The target is a DUF4376 domain-containing protein from Butyricicoccus pullicaecorum, possibly a single domain of it. Its site is a helical surface that mixes nonpolar side chains with polar and charged ones.

Target sequence: MIYAKIVDSVCINAAVFDDEATAIDFGYPVLLPDGYGIGDLYDGENWSHAPAPEPEPVDLAVVQQARQTENKAALAEWLAAHPLLWTDGKLYGVTEEDQQEMALNLMQYQVAVQAGQPAVLEWHAQKESCRTFEQQEYVSLSLAIADYVYPYLRYQESVKEAIYQAQTAEEVANVKIDYASVGS

The binder is a nanobody of 123 residues, with this starting sequence: QVKLEESGGGSVQAGGSLRLSCAASGHTILLSLVGWFRQVPGKEREGVARILVILDLKWYADSVRDRFTISQDNAKNTVYLQMNSLKLEDTAIYYCTLRPFLFSFGSGPFRVWGQGTQVTVSS

Predicted complex (target, then binder):
Amino acid sequence: MIYAKIVDSVCINAAVFDDEATAIDFGYPVLLPDGYGIGDLYDGENWSHAPAPEPEPVDLAVVQQARQTENKAALAEWLAAHPLLWTDGKLYGVTEEDQQEMALNLMQYQVAVQAGQPAVLEWHAQKESCRTFEQQEYVSLSLAIADYVYPYLRYQESVKEAIYQAQTAEEVANVKIDYASVGS
Amino acid sequence: QVKLEESGGGSVQAGGSLRLSCAASGHTILLSLVGWFRQVPGKEREGVARILVILDLKWYADSVRDRFTISQDNAKNTVYLQMNSLKLEDTAIYYCTLRPFLFSFGSGPFRVWGQGTQVTVSS
């Protein structure tokens, strides 16, 4: 026979005992009927099921932030897969990391120039080692990369705004993220 | 919160000079392409001059080459346009613009425009 331990009208535990006297001695004074269990209610006469828990409310801000993270990742993946074919017939990386490195490279070059040190601008096409760029050539490539990326970044901003304007988790989920559609 | 404050516009007779200033706040001009566009009502904006501040590298429209000089004071986060030998056709609203040389993805892409300053050249 299964017996119930009741605290504040709630069955908090159940155990098997051979007889009622033993169950009572262990603090299980109520026979547990078929179809009831831990979490169910006993008022001293009748058993009832606890109401189904209310679903936890979705925190819209958390859902929005998760969607913003998805948008950021989608752009990063797209740019990593779609390098720039430049006028020299070679492919150049256009990722955030590539652009950060190009900017740092230019800053280090300028520091060397101002210090009267030997200064070269080196950069590389994908799958190639570095070569020396003339200053105007490096600037032209950098501007071409920026121009290439700009419409994708504008699209990302529009998606970010749509996510912020959403008023429900369903609206957030329905915001379209499709970087392949940019420029077509 | 990047902002551009333009100053130095006004009226001048042909052959005169004006100096425009563009003070940036909320972003450094050092790794920025900063420039001036102008617009005559009913026409598209046209580029006048621009500078890549870190290299002091300058570009000019053919119509203003040798008359206008773009310069920078990185310590004041400010770019200047010295306009000499002004002509009637230089009459326009002049806009300062700033964009990063390469884009930061964290804050998103931006190109910031000033409010515009009127330059009027009269005979």

Numbering runs sequentially along each chain and follows no antibody scheme. Every structure and outcome here is computed, and none comes from an experiment.

At the start, the binder's CDR1 and CDR2 loops lie against the target around M107 and V139, while CDR3 reaches across Q99, L143 and L153. Each step is compared with the baseline, the best design up to that point.

## Step 1: G108R

Should we expect G108R to leave binding intact, or change it?

Prediction: Leave it about the same. Glycine at this CDR3 position only grazes target E157, whereas arginine packs against it and forms a salt bridge. Contacts elsewhere shift both ways: binder R111 pairs with target D147, but binder I54 loses target L106. The gains and losses may cancel, and the baseline stays.

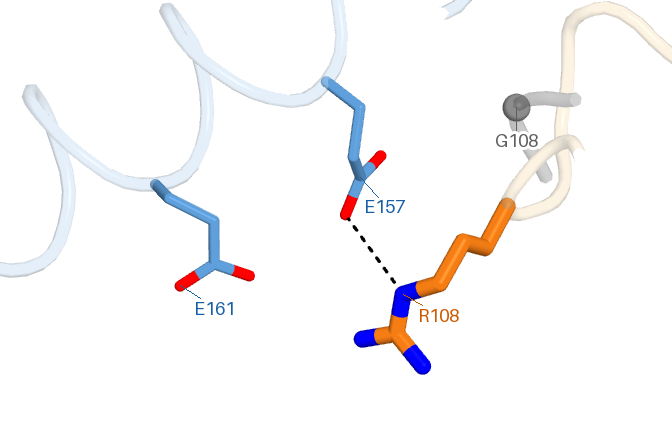
G108R beside target E157 and E161, with the old side chain gray, the new one orange and target residues blue. The close-ups each come from a single predicted structure, whose polar contacts are dashed; the text counts only contacts that most of the models share.

## Step 2: F105H

Is this binder improved by F105H?

Prediction: It appears not; binding worsens. The CDR3 phenylalanine packs against target L75, L79, E96, V149 and L153. Histidine gives these up to touch and hydrogen-bond with target Q100. The polar ring probably suits that largely greasy pocket less well, and F105 is kept.

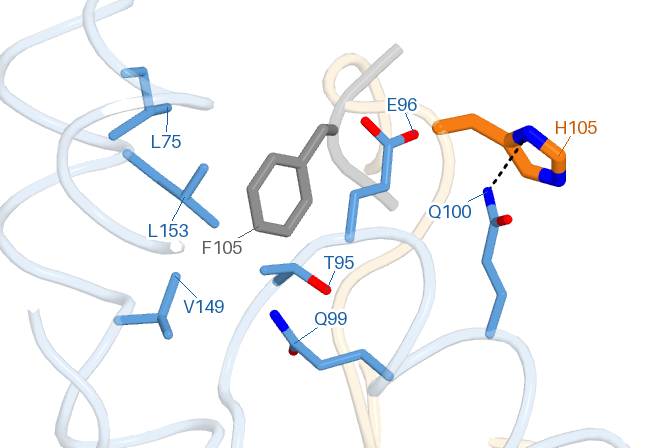
F105H among target L75, E96, Q100, V149 and L153.

## Step 3: L52Y/F103I/S107K

Should L52Y/F103I/S107K be avoided?

Prediction: Yes, binding drops sharply. In the baseline, CDR2's L52 rests on target V139. In CDR3, F103 lies against target A146, Y150 and L153, and S107 brushes target E157. The variant has no reliable pose, so the loss cannot be traced to any one substitution. All are discarded.

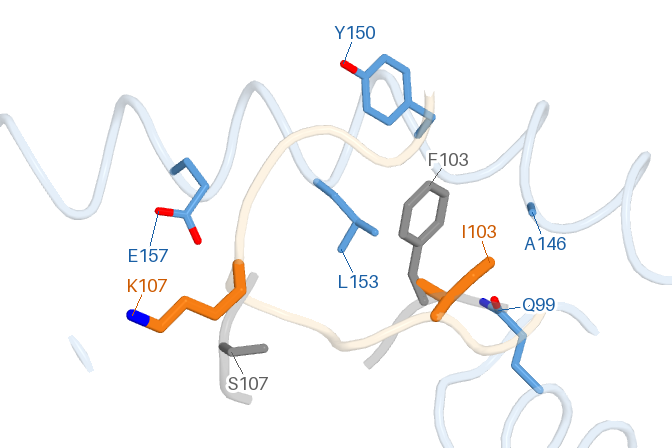
F103I/S107K with target Q99, A146, Y150, L153 and E157.

## Step 4: L52T

Is binding diminished in the L52T variant?

Prediction: Yes, greatly. Leucine packs on target V139, and with threonine the nanobody cannot be placed confidently. A shorter, more polar side chain may cover the valine poorly or alter how CDR2 sits. L52 stays.

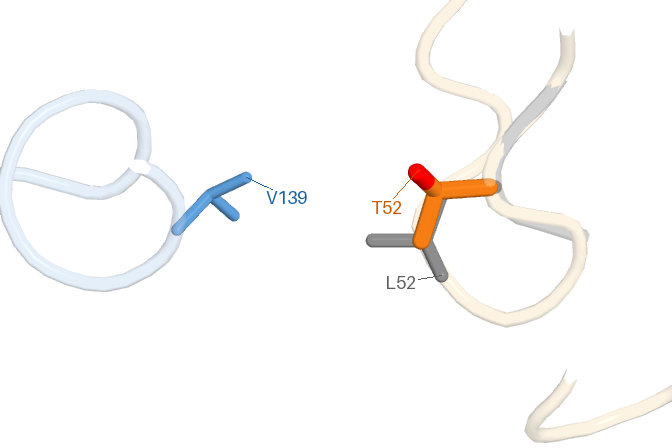
L52T near target V139, with the variant overlaid on the baseline pose.

## Step 5: L102F

Will L102F preserve binding, or alter it?

Prediction: Alter it, for the better. Both leucine and phenylalanine at this CDR3 position touch target Q99, M102, A103 and S142. Since the partners are the same, the gain plausibly comes from the larger ring filling the space more fully. L102F enters the baseline.

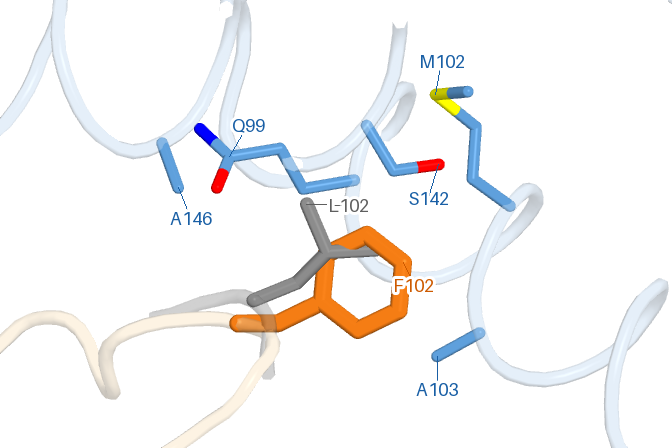
L102F among target Q99, M102, A103, S142 and A146.

## Step 6: I54H/W59I/F105M

Does I54H/W59I/F105M improve the binder?

Prediction: It appears not; binding is far weaker. In the baseline's CDR2, I54 packs on target L106, M107 and Q110, and W59 on target V139, while CDR3's F105 fills the pocket by target L75. No dependable pose emerges once all are replaced, leaving their separate effects unknown. The baseline is unchanged.

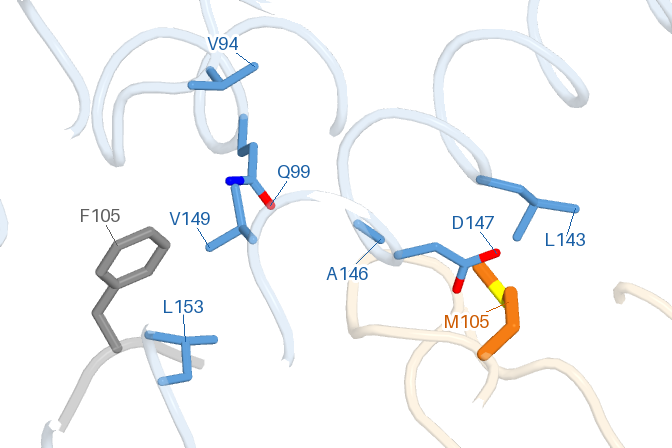
F105M near target V94, Q99, V149 and L153, with the variant overlaid on the baseline pose.

## Step 7: I54Y

Is I54Y a substitution to avoid?

Prediction: Yes, binding falls steeply. Besides its packing, the isoleucine makes a backbone hydrogen bond to target Q110. The tyrosine variant's position on the target is uncertain, but a long aromatic side chain may be too bulky for this spot. I54 is retained.

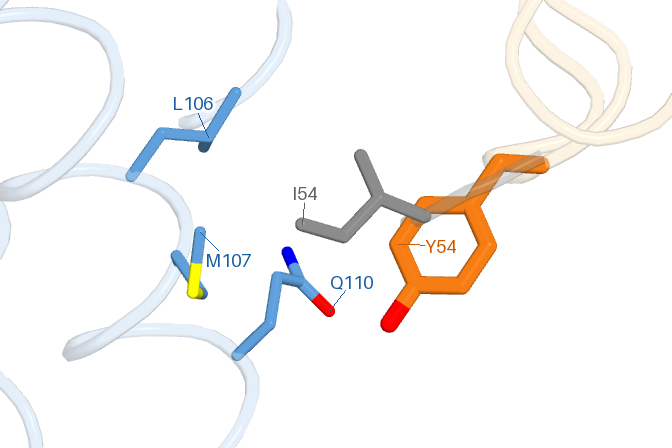
I54Y with target L106, M107 and Q110.

## Step 8: L52M

Does the L52M variant bind less well?

Prediction: Yes, much less. Methionine is hydrophobic like the leucine that meets target V139, yet it yields no trustworthy pose. Together with L52T, this suggests that the position depends on leucine's shape as well as its greasiness. The substitution is dropped.

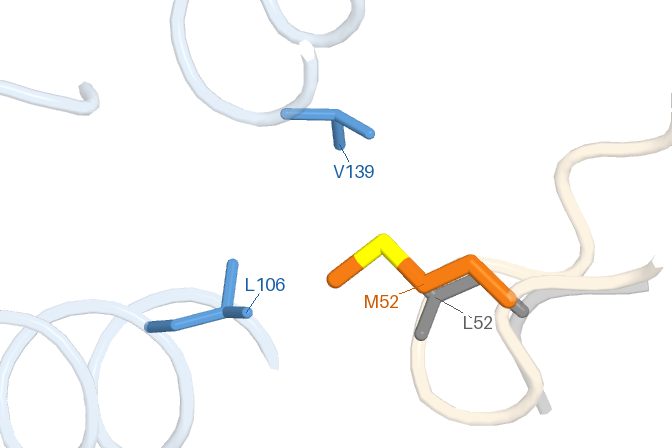
L52M beside target L106 and V139.

## Step 9: I54V/L57S/W59Y

Should we expect I54V/L57S/W59Y to leave binding intact, or change it?

Prediction: Change it, much for the worse. All these CDR2 side chains shrink. V54 loses target M107 and the backbone bond to Q110. S57 merely skims target Q135, where leucine packed on Q136 and V139, and Y59 trades target V139 for a hydrogen bond to Q136.

Binder L52 also slips off target V139. Uncovering that valine is a likely cost, though no substitution is tested alone here. None is kept.

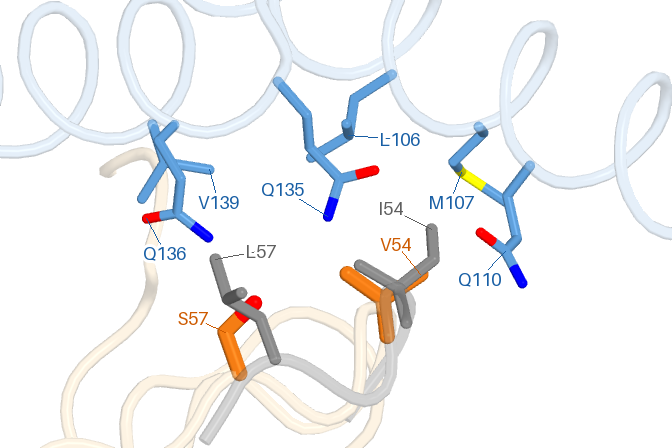
I54V/L57S with target L106, M107, Q110, Q135, Q136 and V139.

## Step 10: L33F/L52I/G106S

Is this binder improved by L33F/L52I/G106S?

Prediction: It appears not; binding weakens. CDR1's L33 packs on target L143, but F33 finds no steady partner. I52 only grazes target V139 and L143, and CDR3's S106 lacks glycine's backbone hydrogen bond to target K160. CDR2 also rearranges, with I54's backbone bond moving from target Q110 to Q135. Any of these could contribute, and the baseline stands.

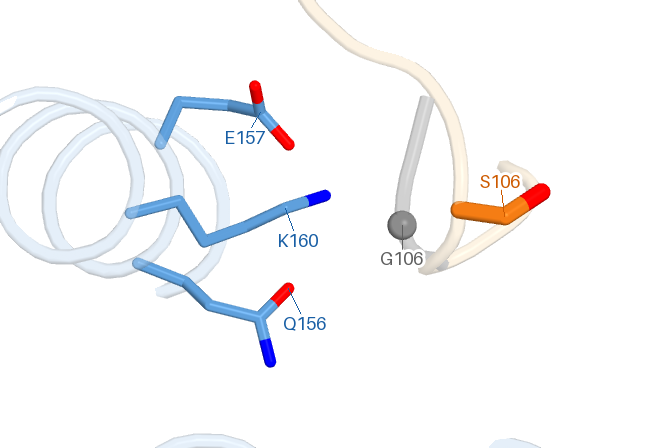
G106S near target Q156, E157 and K160.

## Step 11: L57M

Should L57M be avoided?

Prediction: No, it boosts binding. Methionine keeps leucine's packing on target Q136 and V139 and extends to Q135, which binder L55 lets go. Its longer, flexible chain may lie more comfortably along the glutamines while still covering the valine. L57M joins L102F in the baseline.

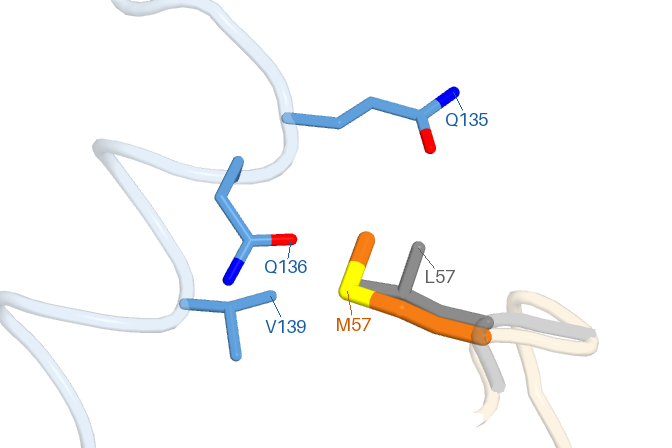
L57M against target Q135, Q136 and V139.

## Step 12: F102R

Is binding diminished in the F102R variant?

Prediction: Yes, severely. The ring sits among target Q99, M102, A103 and S142, and arginine leaves the complex without a credible pose. None of those neighbours offers a negative charge, so burying a positive one is probably costly. F102 remains.

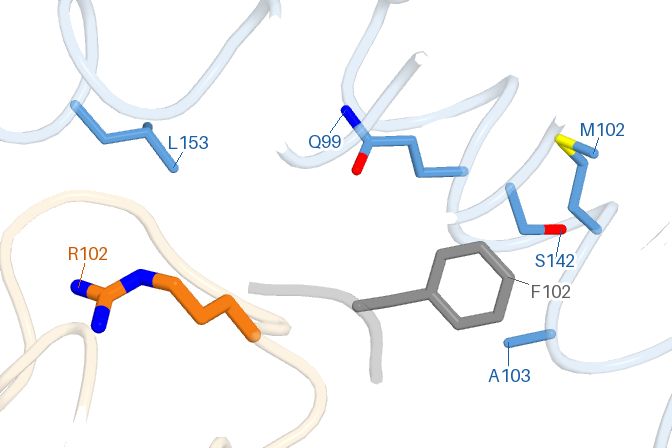
F102R among target Q99, M102, A103 and S142, with the variant overlaid on the baseline pose.

## Step 13: L31M/L33I/S104A

Will L31M/L33I/S104A preserve binding, or alter it?

Prediction: Alter it, for the better. In CDR1, M31 keeps leucine's contact with target M107 and adds A103, while I33 packs on target L143 as leucine did. In CDR3, A104 barely reaches target L153, like the serine before it. Broader nonpolar contact is a possible explanation, but the credit belongs to the set, which enters the baseline whole.

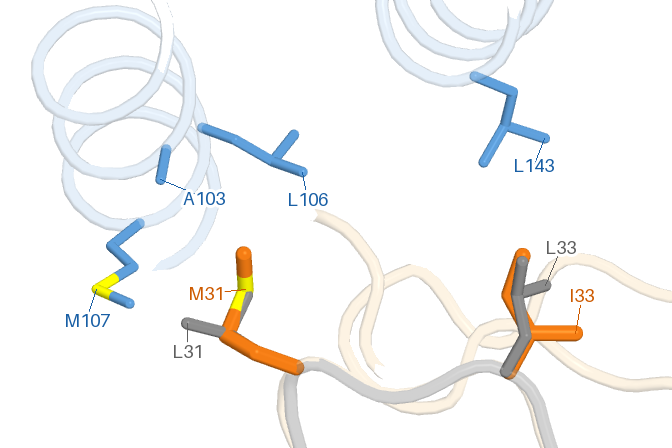
L31M/L33I with target A103, L106, M107 and L143.

## Step 14: L55I

Does L55I improve the binder?

Prediction: It appears not; little changes. This CDR2 residue stays on target L106 and exchanges target Y109 for Q110. Either branched hydrophobic side chain seems adequate, and the baseline keeps leucine.

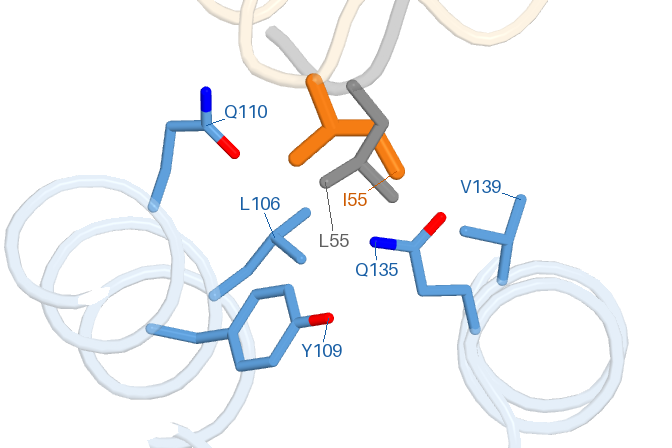
L55I near target L106, Y109 and Q110.

## Step 15: I54Y

Should I54Y be avoided on the present baseline?

Prediction: Yes, binding drops sharply. This time there is a pose to inspect. Tyrosine touches only target Q110, losing isoleucine's packing on L106 and M107 and its backbone hydrogen bond. Binder M31 also comes away from target A103 and M107. As in step 7, the ring seems not to fit, and it may displace the neighbouring loop. I54 stays.

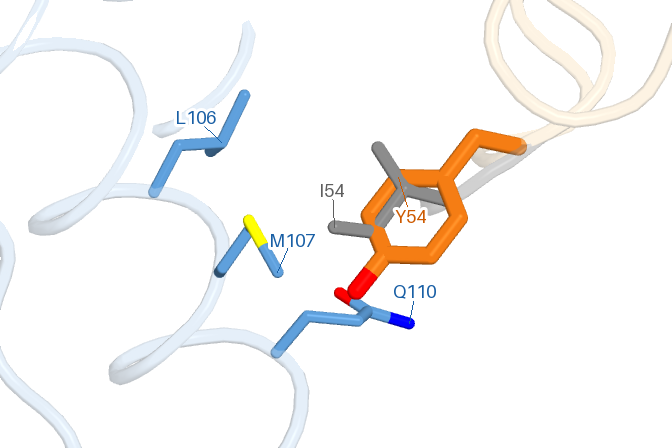
I54Y beside target L106, M107 and Q110.

## Step 16: F103L

Does the F103L variant bind less well?

Prediction: Yes, binding is diminished. Leucine keeps phenylalanine's contacts with target A146 and Y150, adds V149 and L153, and makes a backbone hydrogen bond to Q99. Next door, however, binder F102 loses target Q99, I145 and A146. The ring at 103 may help seat its neighbour, so gaining contacts at one position need not help overall. F103 is kept.

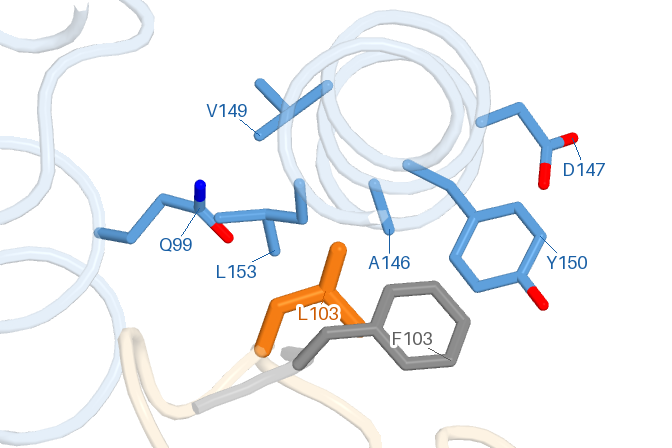
F103L among target Q99, A146, V149, Y150 and L153.

## Step 17: S107P

Should we expect S107P to leave binding intact, or change it?

Prediction: Change it, much for the worse. Serine only brushes target E157 and K160, and proline has no lasting contact, a difference too small to explain the drop. Proline restricts the backbone and may reshape CDR3: binder F102 and F103 shift their contacts, and I33 loses target L143. The substitution is not kept.

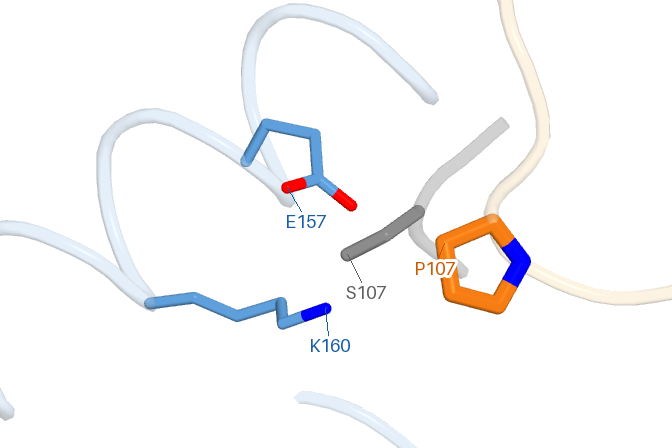
S107P near target E157 and K160.

## What this target wants

The best design carries L31M/L33I/L57M/L102F/S104A. It is predicted to bind far better than the start, with a confidently modelled interface.

Final sequence: QVKLEESGGGSVQAGGSLRLSCAASGHTILMSIVGWFRQVPGKEREGVARILVILDMKWYADSVRDRFTISQDNAKNTVYLQMNSLKLEDTAIYYCTLRPFFFAFGSGPFRVWGQGTQVTVSS

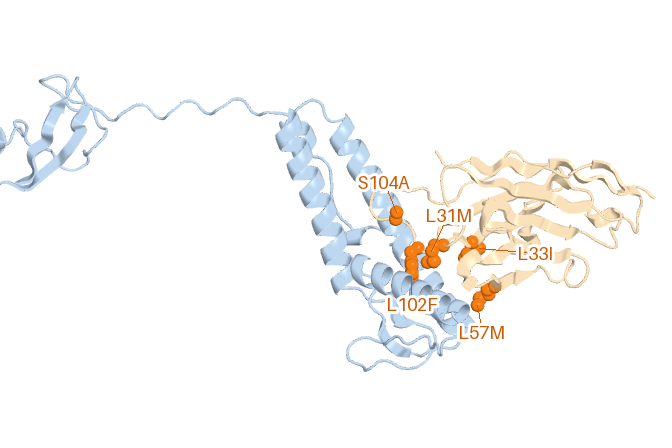
The final complex, with the target pale blue, the binder pale orange and the side chains that differ from the start as orange spheres.

The predictions favor close-fitting nonpolar side chains along these helices. In CDR3, they favor phenylalanine at 102 against target M102 and A103, at 103 against target A146 and Y150, and at 105 in the pocket of target L75, L79, V149 and L153. Binder F101, F110 and the salt bridge from R99 to target D147 also form part of the interface, though no step tests them.

In CDR2, they favor L52 and M57 over target V139, which binder W59 also covers, and I54 against target L106, M107 and Q110. Position 55 accepts leucine or isoleucine. In CDR1, M31 and I33 meet target M107 and L143, and are supported only as a set with A104.

The predictions argue against arginine at binder position 102, leucine at 103, histidine at 105, proline at 107, tyrosine at 54, and threonine or methionine at 52. Shrinking the CDR2 side chains together is also disfavored, and an added salt bridge to target E157 brings no clear computed gain.